Nanobody changes against a Caenorhabditis PAN-3 domain-containing protein

The nanobody covers a surface of this Caenorhabditis PAN-3 domain-containing protein formed mainly by an early strand and the hydrophobic C-terminal tail. Structures and outcomes are all computed, so every statement about binding is a prediction from a modeled interface.

Target sequence: MYRAAGLVALLALSVHAVLEDSSNTAFQLGANATIGLPVSANYRREIRTCTTTCNYDEQLYRVCNGKNKKTCGYWESVKTKKKVASGKTTYNKNKKALIIKNMKESDFGKYMTGNKKTSRYVEQIVSFGK

Starting nanobody: QVQLVESGGGLVQAGGSLRLSCAASGSIGSILQMGWYRQAPGKERELVAAISNSGRIKYADSVKGRFTISRDNAKNTVYLQMNSLKPEDTAVYYCNFITWSAGGDANEYDAYWGKGTPVTVSS

The predicted pose of the binder on its target:
Amino acid sequence: MYRAAGLVALLALSVHAVLEDSSNTAFQLGANATIGLPVSANYRREIRTCTTTCNYDEQLYRVCNGKNKKTCGYWESVKTKKKVASGKTTYNKNKKALIIKNMKESDFGKYMTGNKKTSRYVEQIVSFGK
Amino acid sequence: QVQLVESGGGLVQAGGSLRLSCAASGSIGSILQMGWYRQAPGKERELVAAISNSGRIKYADSVKGRFTISRDNAKNTVYLQMNSLKPEDTAVYYCNFITWSAGGDANEYDAYWGKGTPVTVSS
């Protein structure tokens, strides 16, 4: 039995007080999300993608700085290098947050600074229907 | 600092019952919903049951009719009564609370997870 390592592996989507404290936030599908992260040139996220099976996809967002217009302002898969579905994403310096409008199912997961030193888990709120 | 503490897991024979509890320690904000998830080895974490602040309930199809979620709002506690247990129910069970963020906008929420309680159902 691996106490810390096993618990971390089993709780990949959770913050655990024993190892490292990170905040978890949640939003409804279709809501505008405000995800607090420090200023960074790039952001990363780990998104679960499911077809027949589920896999985690690491994705990259480059903040537009005036010199990178062709490669900034969208999420792309690190593995495939293709743009991925997402709500419109911007970084708001005054709020120190990523803003994602109209959250899609593909927008829920772990968000990080480009160096991965700061992370936030973004959960989907359970819908009860009607 | 808020912590969620699960209890009630363990080893049980198929056909048996267990009752899981999860209580929030510390000052937790207004609760929007509480839920139970599970993760079996080699599988993705999945929703088992959730209950809203207004009392609406959702179950996974695989547990419907066998499991019952309930809550005690005065104690900030959620329960999962698990009856007619099957080997397929073997997993680590996690509780989850969603609350309104105290200092955030109306559409900002915090999510809390427990450390998990193992359940093993033997045949």

Numbering is sequential along each chain, without an antibody scheme. Initially, binder Q33, L47, A50, S52, R56 and K58 gather around target V126 to K130, while binder L32, I98 and Y109 touch target I125. CDR3 also forms backbone hydrogen bonds to target N24, T25 and A26. Each trial changes binder residues in the working design, the best so far.

Trial 1, I51→P/I98→T, brings a large predicted loss. No reliable pose emerges. In CDR3, I98 lies against target A26 and I125, and threonine offers them less hydrocarbon. I51 hardly reaches the target, but proline could distort CDR2. Either change may be responsible.

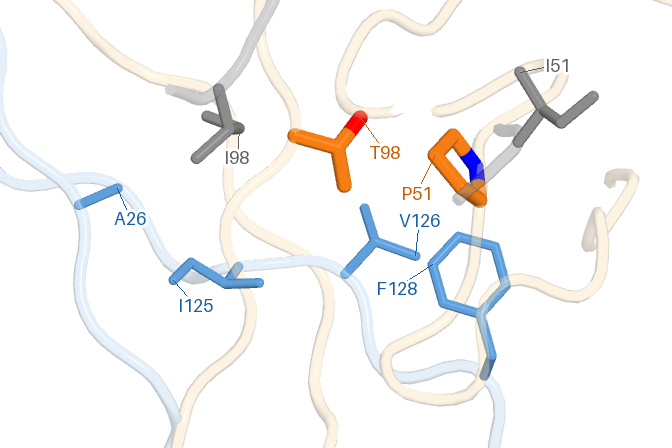
I51→P/I98→T overlaid on the earlier pose near target A26, I125, V126 and F128, with old side chains gray, new ones orange and target residues blue. The close-ups each come from a single predicted structure, whose polar contacts are dashed; the text follows the consensus of the predictions, so the two can differ.

With R56→K/Y109→D in trial 2, predicted affinity falls sharply. The model cannot place the variant confidently. R56 in CDR2 hydrogen-bonds to the target backbone from F128 to K130, and lysine has fewer donors. Aspartate puts a short, charged group where Y109 covers nonpolar target A26 and I125, plausibly a poor match.

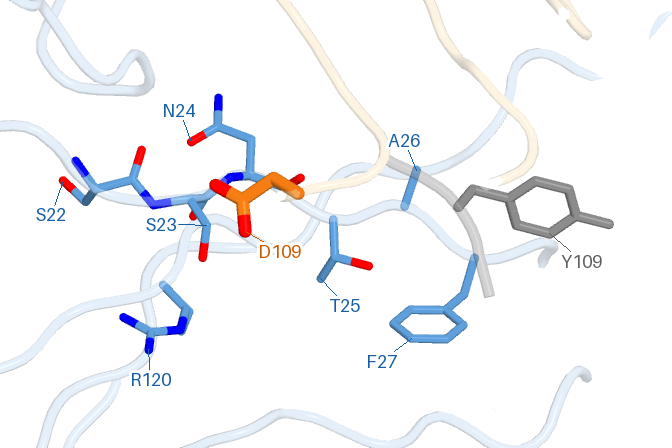
Y109→D overlaid on the earlier pose beside target S22 to F27.

Trial 3, A50→F/R56→V, is far inferior by the score. Its placement is also uncertain. A50 in CDR2 already meets target V126 and F128, so a ring may not fit, and valine cannot make the side-chain hydrogen bonds of R56.

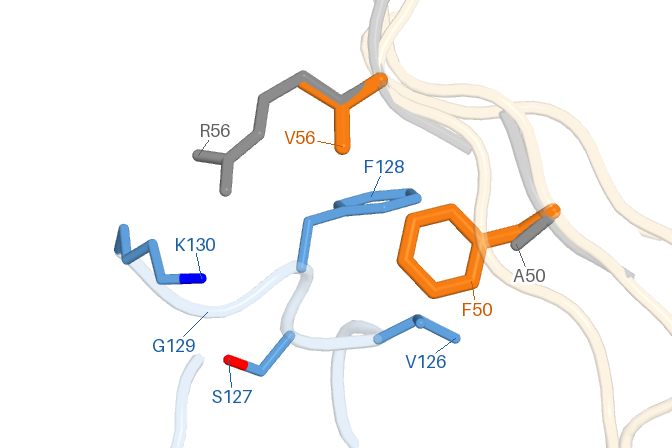
A50→F/R56→V overlaid on the earlier pose along target V126 to K130.

Predicted affinity rises with S52→D/E108→M in trial 4, and this becomes the working design. The pose shifts, with D52 touching target F128 as serine did. In CDR3, E108 only grazed target T34, whereas M108 rests on both T34 and F27. A flexible nonpolar chain probably suits that aromatic neighbor, though neither change is tested alone.

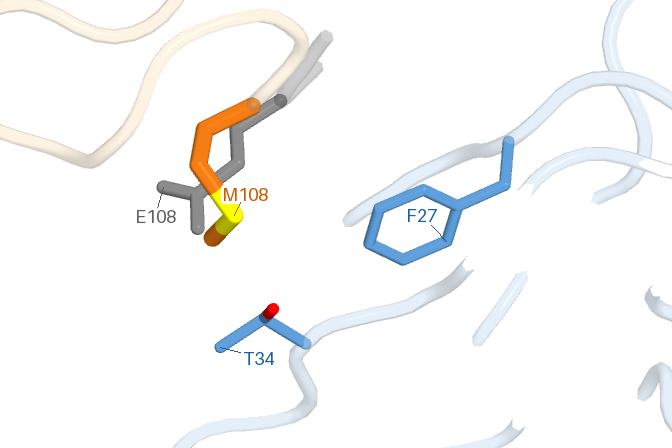
E108→M beside target F27 and T34.

Trial 5, I51→W/Y109→W, gives a predicted loss. W51 stays marginal to target F128, and W109 keeps the tyrosine's backbone bonds and its contact with target A26 and I125. The contacts do not explain the drop.

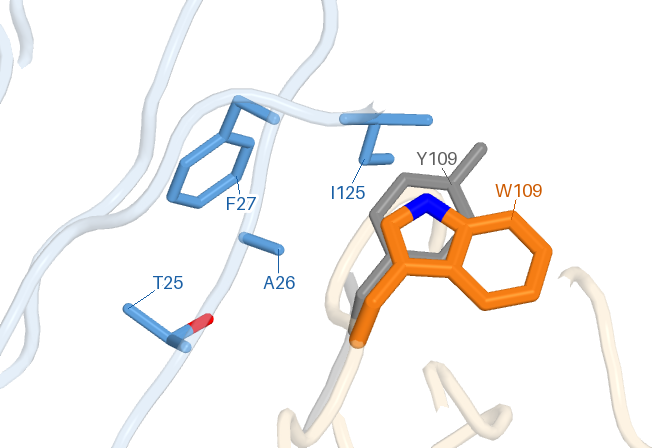
Y109→W beside target T25, A26, F27 and I125.

In trial 6, M108→I/A111→P is inferior by the score. I108 keeps target F27 but loses T34. P111 in CDR3 touches target N24, T25 and E123, yet the backbone hydrogen bond to N24 disappears, consistent with proline having no amide hydrogen. The binder shifts and I98 leaves target A26, so the cost may be shared.

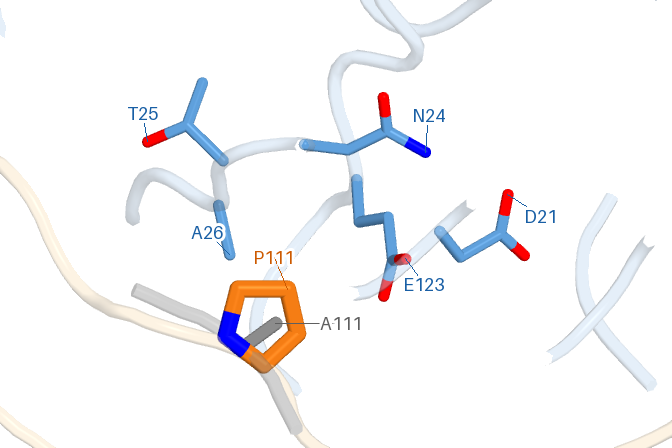
A111→P near target D21, N24, T25, A26 and E123.

Predicted affinity falls with D52→E/I98→T in trial 7. E52 still meets target F128, but the smaller, polar T98 loses A26 and scarcely reaches I125. In the shifted pose, binder L32 also leaves I125. New contacts from binder R56 to target G129 and binder Y112 to target S22 and S23 apparently do not compensate.

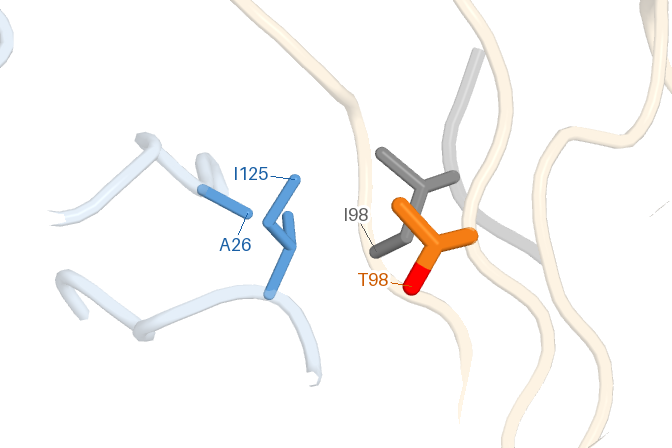
I98→T beside target A26 and I125.

Trial 8, D52→W/K58→L/D110→H, produces a large predicted loss. There is no dependable pose to inspect. K58 in CDR2 hydrogen-bonds to the backbone of target S127, which a leucine side chain cannot do, and tryptophan might crowd target F128. D110 in CDR3 only brushes the target to begin with.

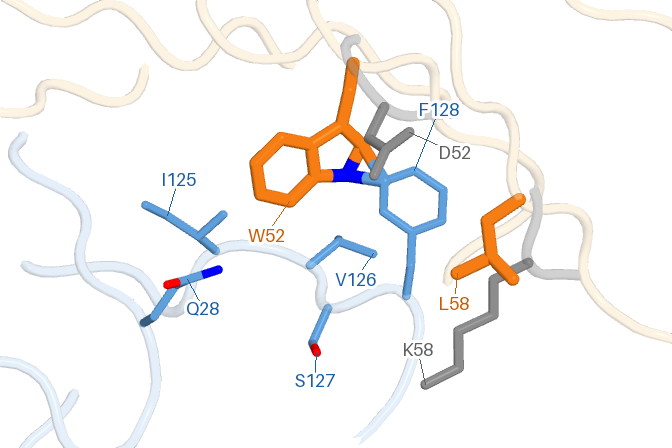
D52→W/K58→L near target Q28 and I125 to F128.

The outcome of D52→Y/K58→N/A111→V in trial 9 is a steep fall in predicted affinity. The pose is again unresolved. Asparagine may be too short to replace lysine at target S127 and F128, while tyrosine adds bulk beside F128 and valine adds a branch beside target N24.

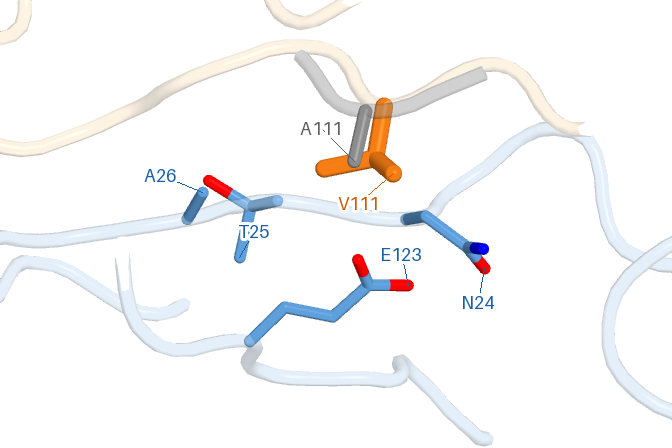
A111→V overlaid on the earlier pose near target N24, T25, A26 and E123.

D52→E/K58→T, in trial 10, is much inferior by the score. No convincing complex forms in the model. Since E52 allowed a pose in trial 7, suspicion falls on the loss of K58, whose long chain lies on target F128 while bonding to S127.

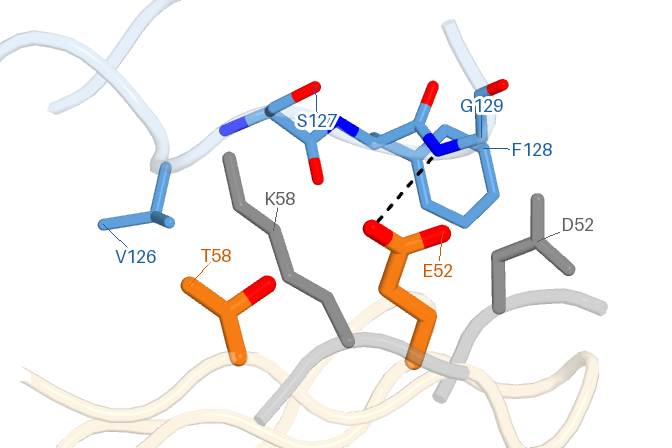
D52→E/K58→T near target V126 to G129.

Trial 11, I57→L/I98→P, leaves predicted affinity about level, and the working design stands. Position 57 in CDR2 remains peripheral, and P98 keeps target I125 but loses A26. As the pose moves, binder Y109 loses its bond to target T25, while binder D105 bonds to target T34 and binder N107 reaches A31 and N32. These differences may cancel.

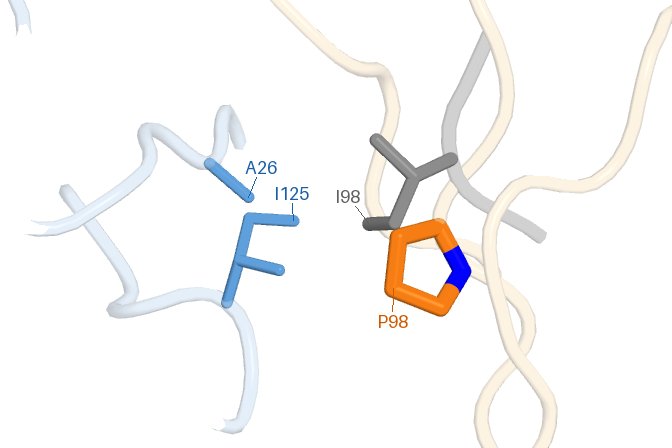
I98→P beside target A26 and I125.

In trial 12, I51→M/D105→F/Y109→Q gives a heavy predicted loss. Phenylalanine at CDR3 position 105 gives up a salt bridge with target K95 and finds no stable partner. Q109 keeps the backbone bonds but no longer packs against target A26, and the shifted binder loses the contact from L32 to target I125. M51 stays marginal. Lost charge pairing and thinner packing could both contribute.

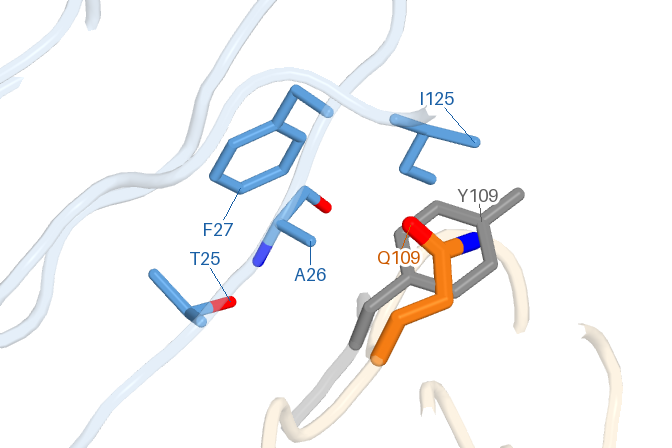
Y109→Q beside target T25, A26, F27 and I125.

Trial 13, I51→V/Y109→F/D110→E, is roughly even by the score and is not kept. Despite a shift, F109 reproduces the tyrosine's contacts with target T25, A26 and I125, suggesting that the hydroxyl is dispensable. V51 and E110 remain at the fringe of the interface.

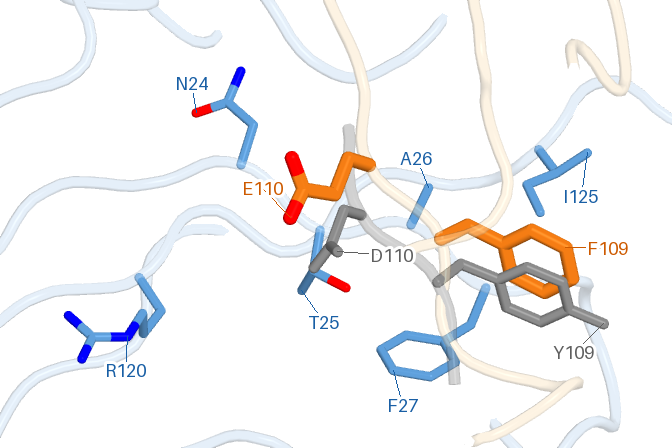
Y109→F/D110→E near target N24 to F27, R120 and I125.

Predicted affinity falls a long way with A50→W/Y109→L in trial 14. No trustworthy pose results. As in trial 3, a ring replaces the alanine facing target V126 and F128, which suggests crowding. Leucine's shorter reach over target A26 and I125 could also matter.

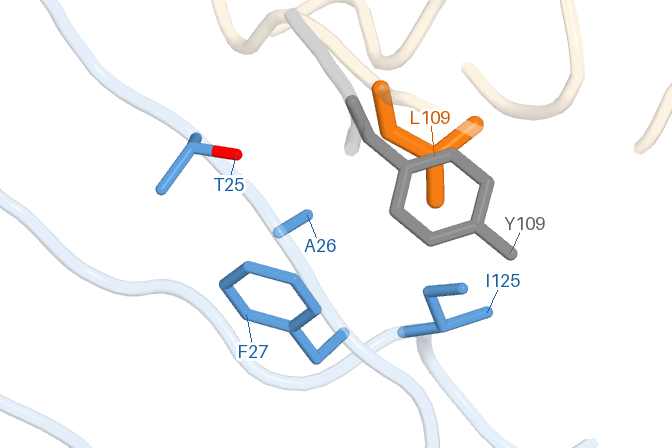
Y109→L beside target T25, A26, F27 and I125.

R56→F/I57→M in trial 15 shows no clear predicted gain or loss and is set aside. In the working design, R56 now simply rests on target F128. Phenylalanine does likewise in a shifted pose and adds target K130, while M57 remains peripheral. Arginine therefore seems replaceable here.

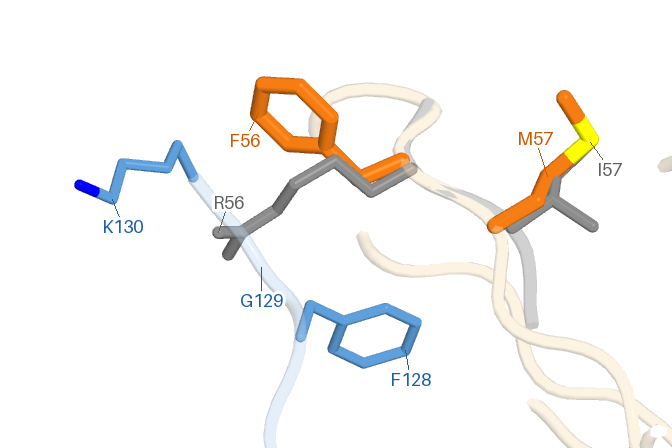
R56→F/I57→M near target F128, G129 and K130.

Trial 16, L32→Y/A111→S, is superior by the score and becomes the working design. Y32 in CDR1 keeps leucine's contact with target I125 and adds a hydrogen bond to Q28. S111 preserves the backbone bond to target N24 and adds a bond to E123, a natural partner for a hydroxyl. Together these may outweigh the contacts lost as the pose shifts, from binder I98 to target A26 and binder M108 to target F27.

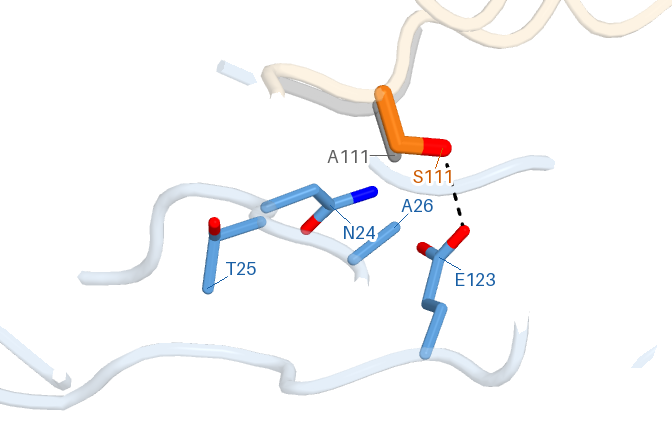
A111→S near target N24, T25, A26 and E123.

Y32→F/R56→K/Y109→R, in trial 17, brings a predicted gain and is carried forward. F32 loses the bond to target Q28 but keeps I125, and K56 takes arginine's place on target F128. R109 loses the bond to target T25 but retains the backbone pairing with A26 and packs against A26 and I125, presumably through its long aliphatic stem. The pose shifts, and binder D105 now touches target T34 and bonds to its side chain and backbone. That may explain the gain, which cannot be assigned to one change.

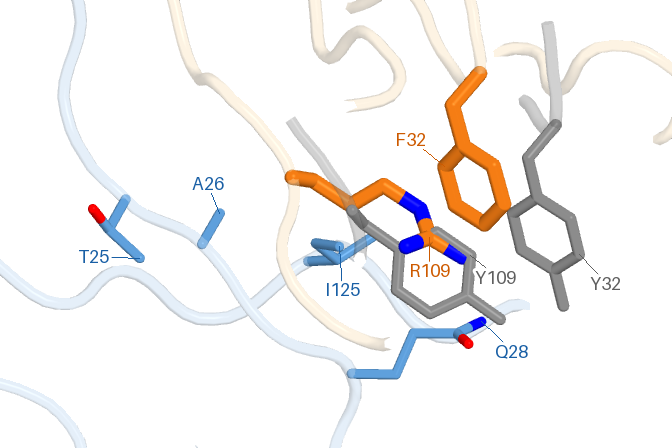
Y32→F/Y109→R near target T25, A26, Q28 and I125.

The design from trial 17 is the best overall. It carries L32→F/S52→D/R56→K/E108→M/Y109→R/A111→S relative to the start, with a confidently modeled interface and much higher predicted affinity.

Final nanobody: QVQLVESGGGLVQAGGSLRLSCAASGSIGSIFQMGWYRQAPGKERELVAAIDNSGKIKYADSVKGRFTISRDNAKNTVYLQMNSLKPEDTAVYYCNFITWSAGGDANMRDSYWGKGTPVTVSS

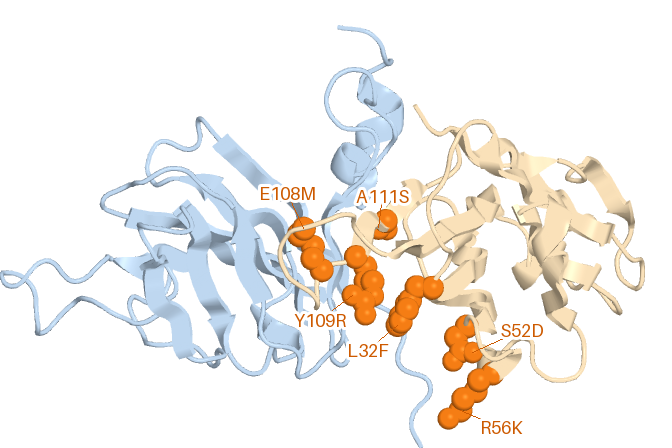
The final complex, with the target pale blue, the binder pale orange and side chains that differ from the start as orange spheres.

The predictions favor a binder that encloses the target's tail and pairs with its early strand. At the tail, they favor a small A50 against target V126 and F128, a long K58 bonding to S127, and nonpolar cover for I125 from binder positions 32 and 98. Binder Q33 also bonds to target V126, and binder E44 pairs with target R48, though neither is varied. Position 56 accommodates arginine, lysine or phenylalanine.

Along the strand, the favored CDR3 keeps backbone bonds to target N24 and A26. It offers a small hydroxyl at 111 for target E123, methionine at 108 near F27, aspartate at 105 for T34, and arginine, tyrosine or phenylalanine at 109 to cover A26 and I125. The predictions argue against rings at 50 or 52, replacement of K58, threonine at 98, proline or valine at 111, and aspartate, glutamine, leucine or tryptophan at 109. Each of these appears only alongside other changes, so the individual preferences remain inferences.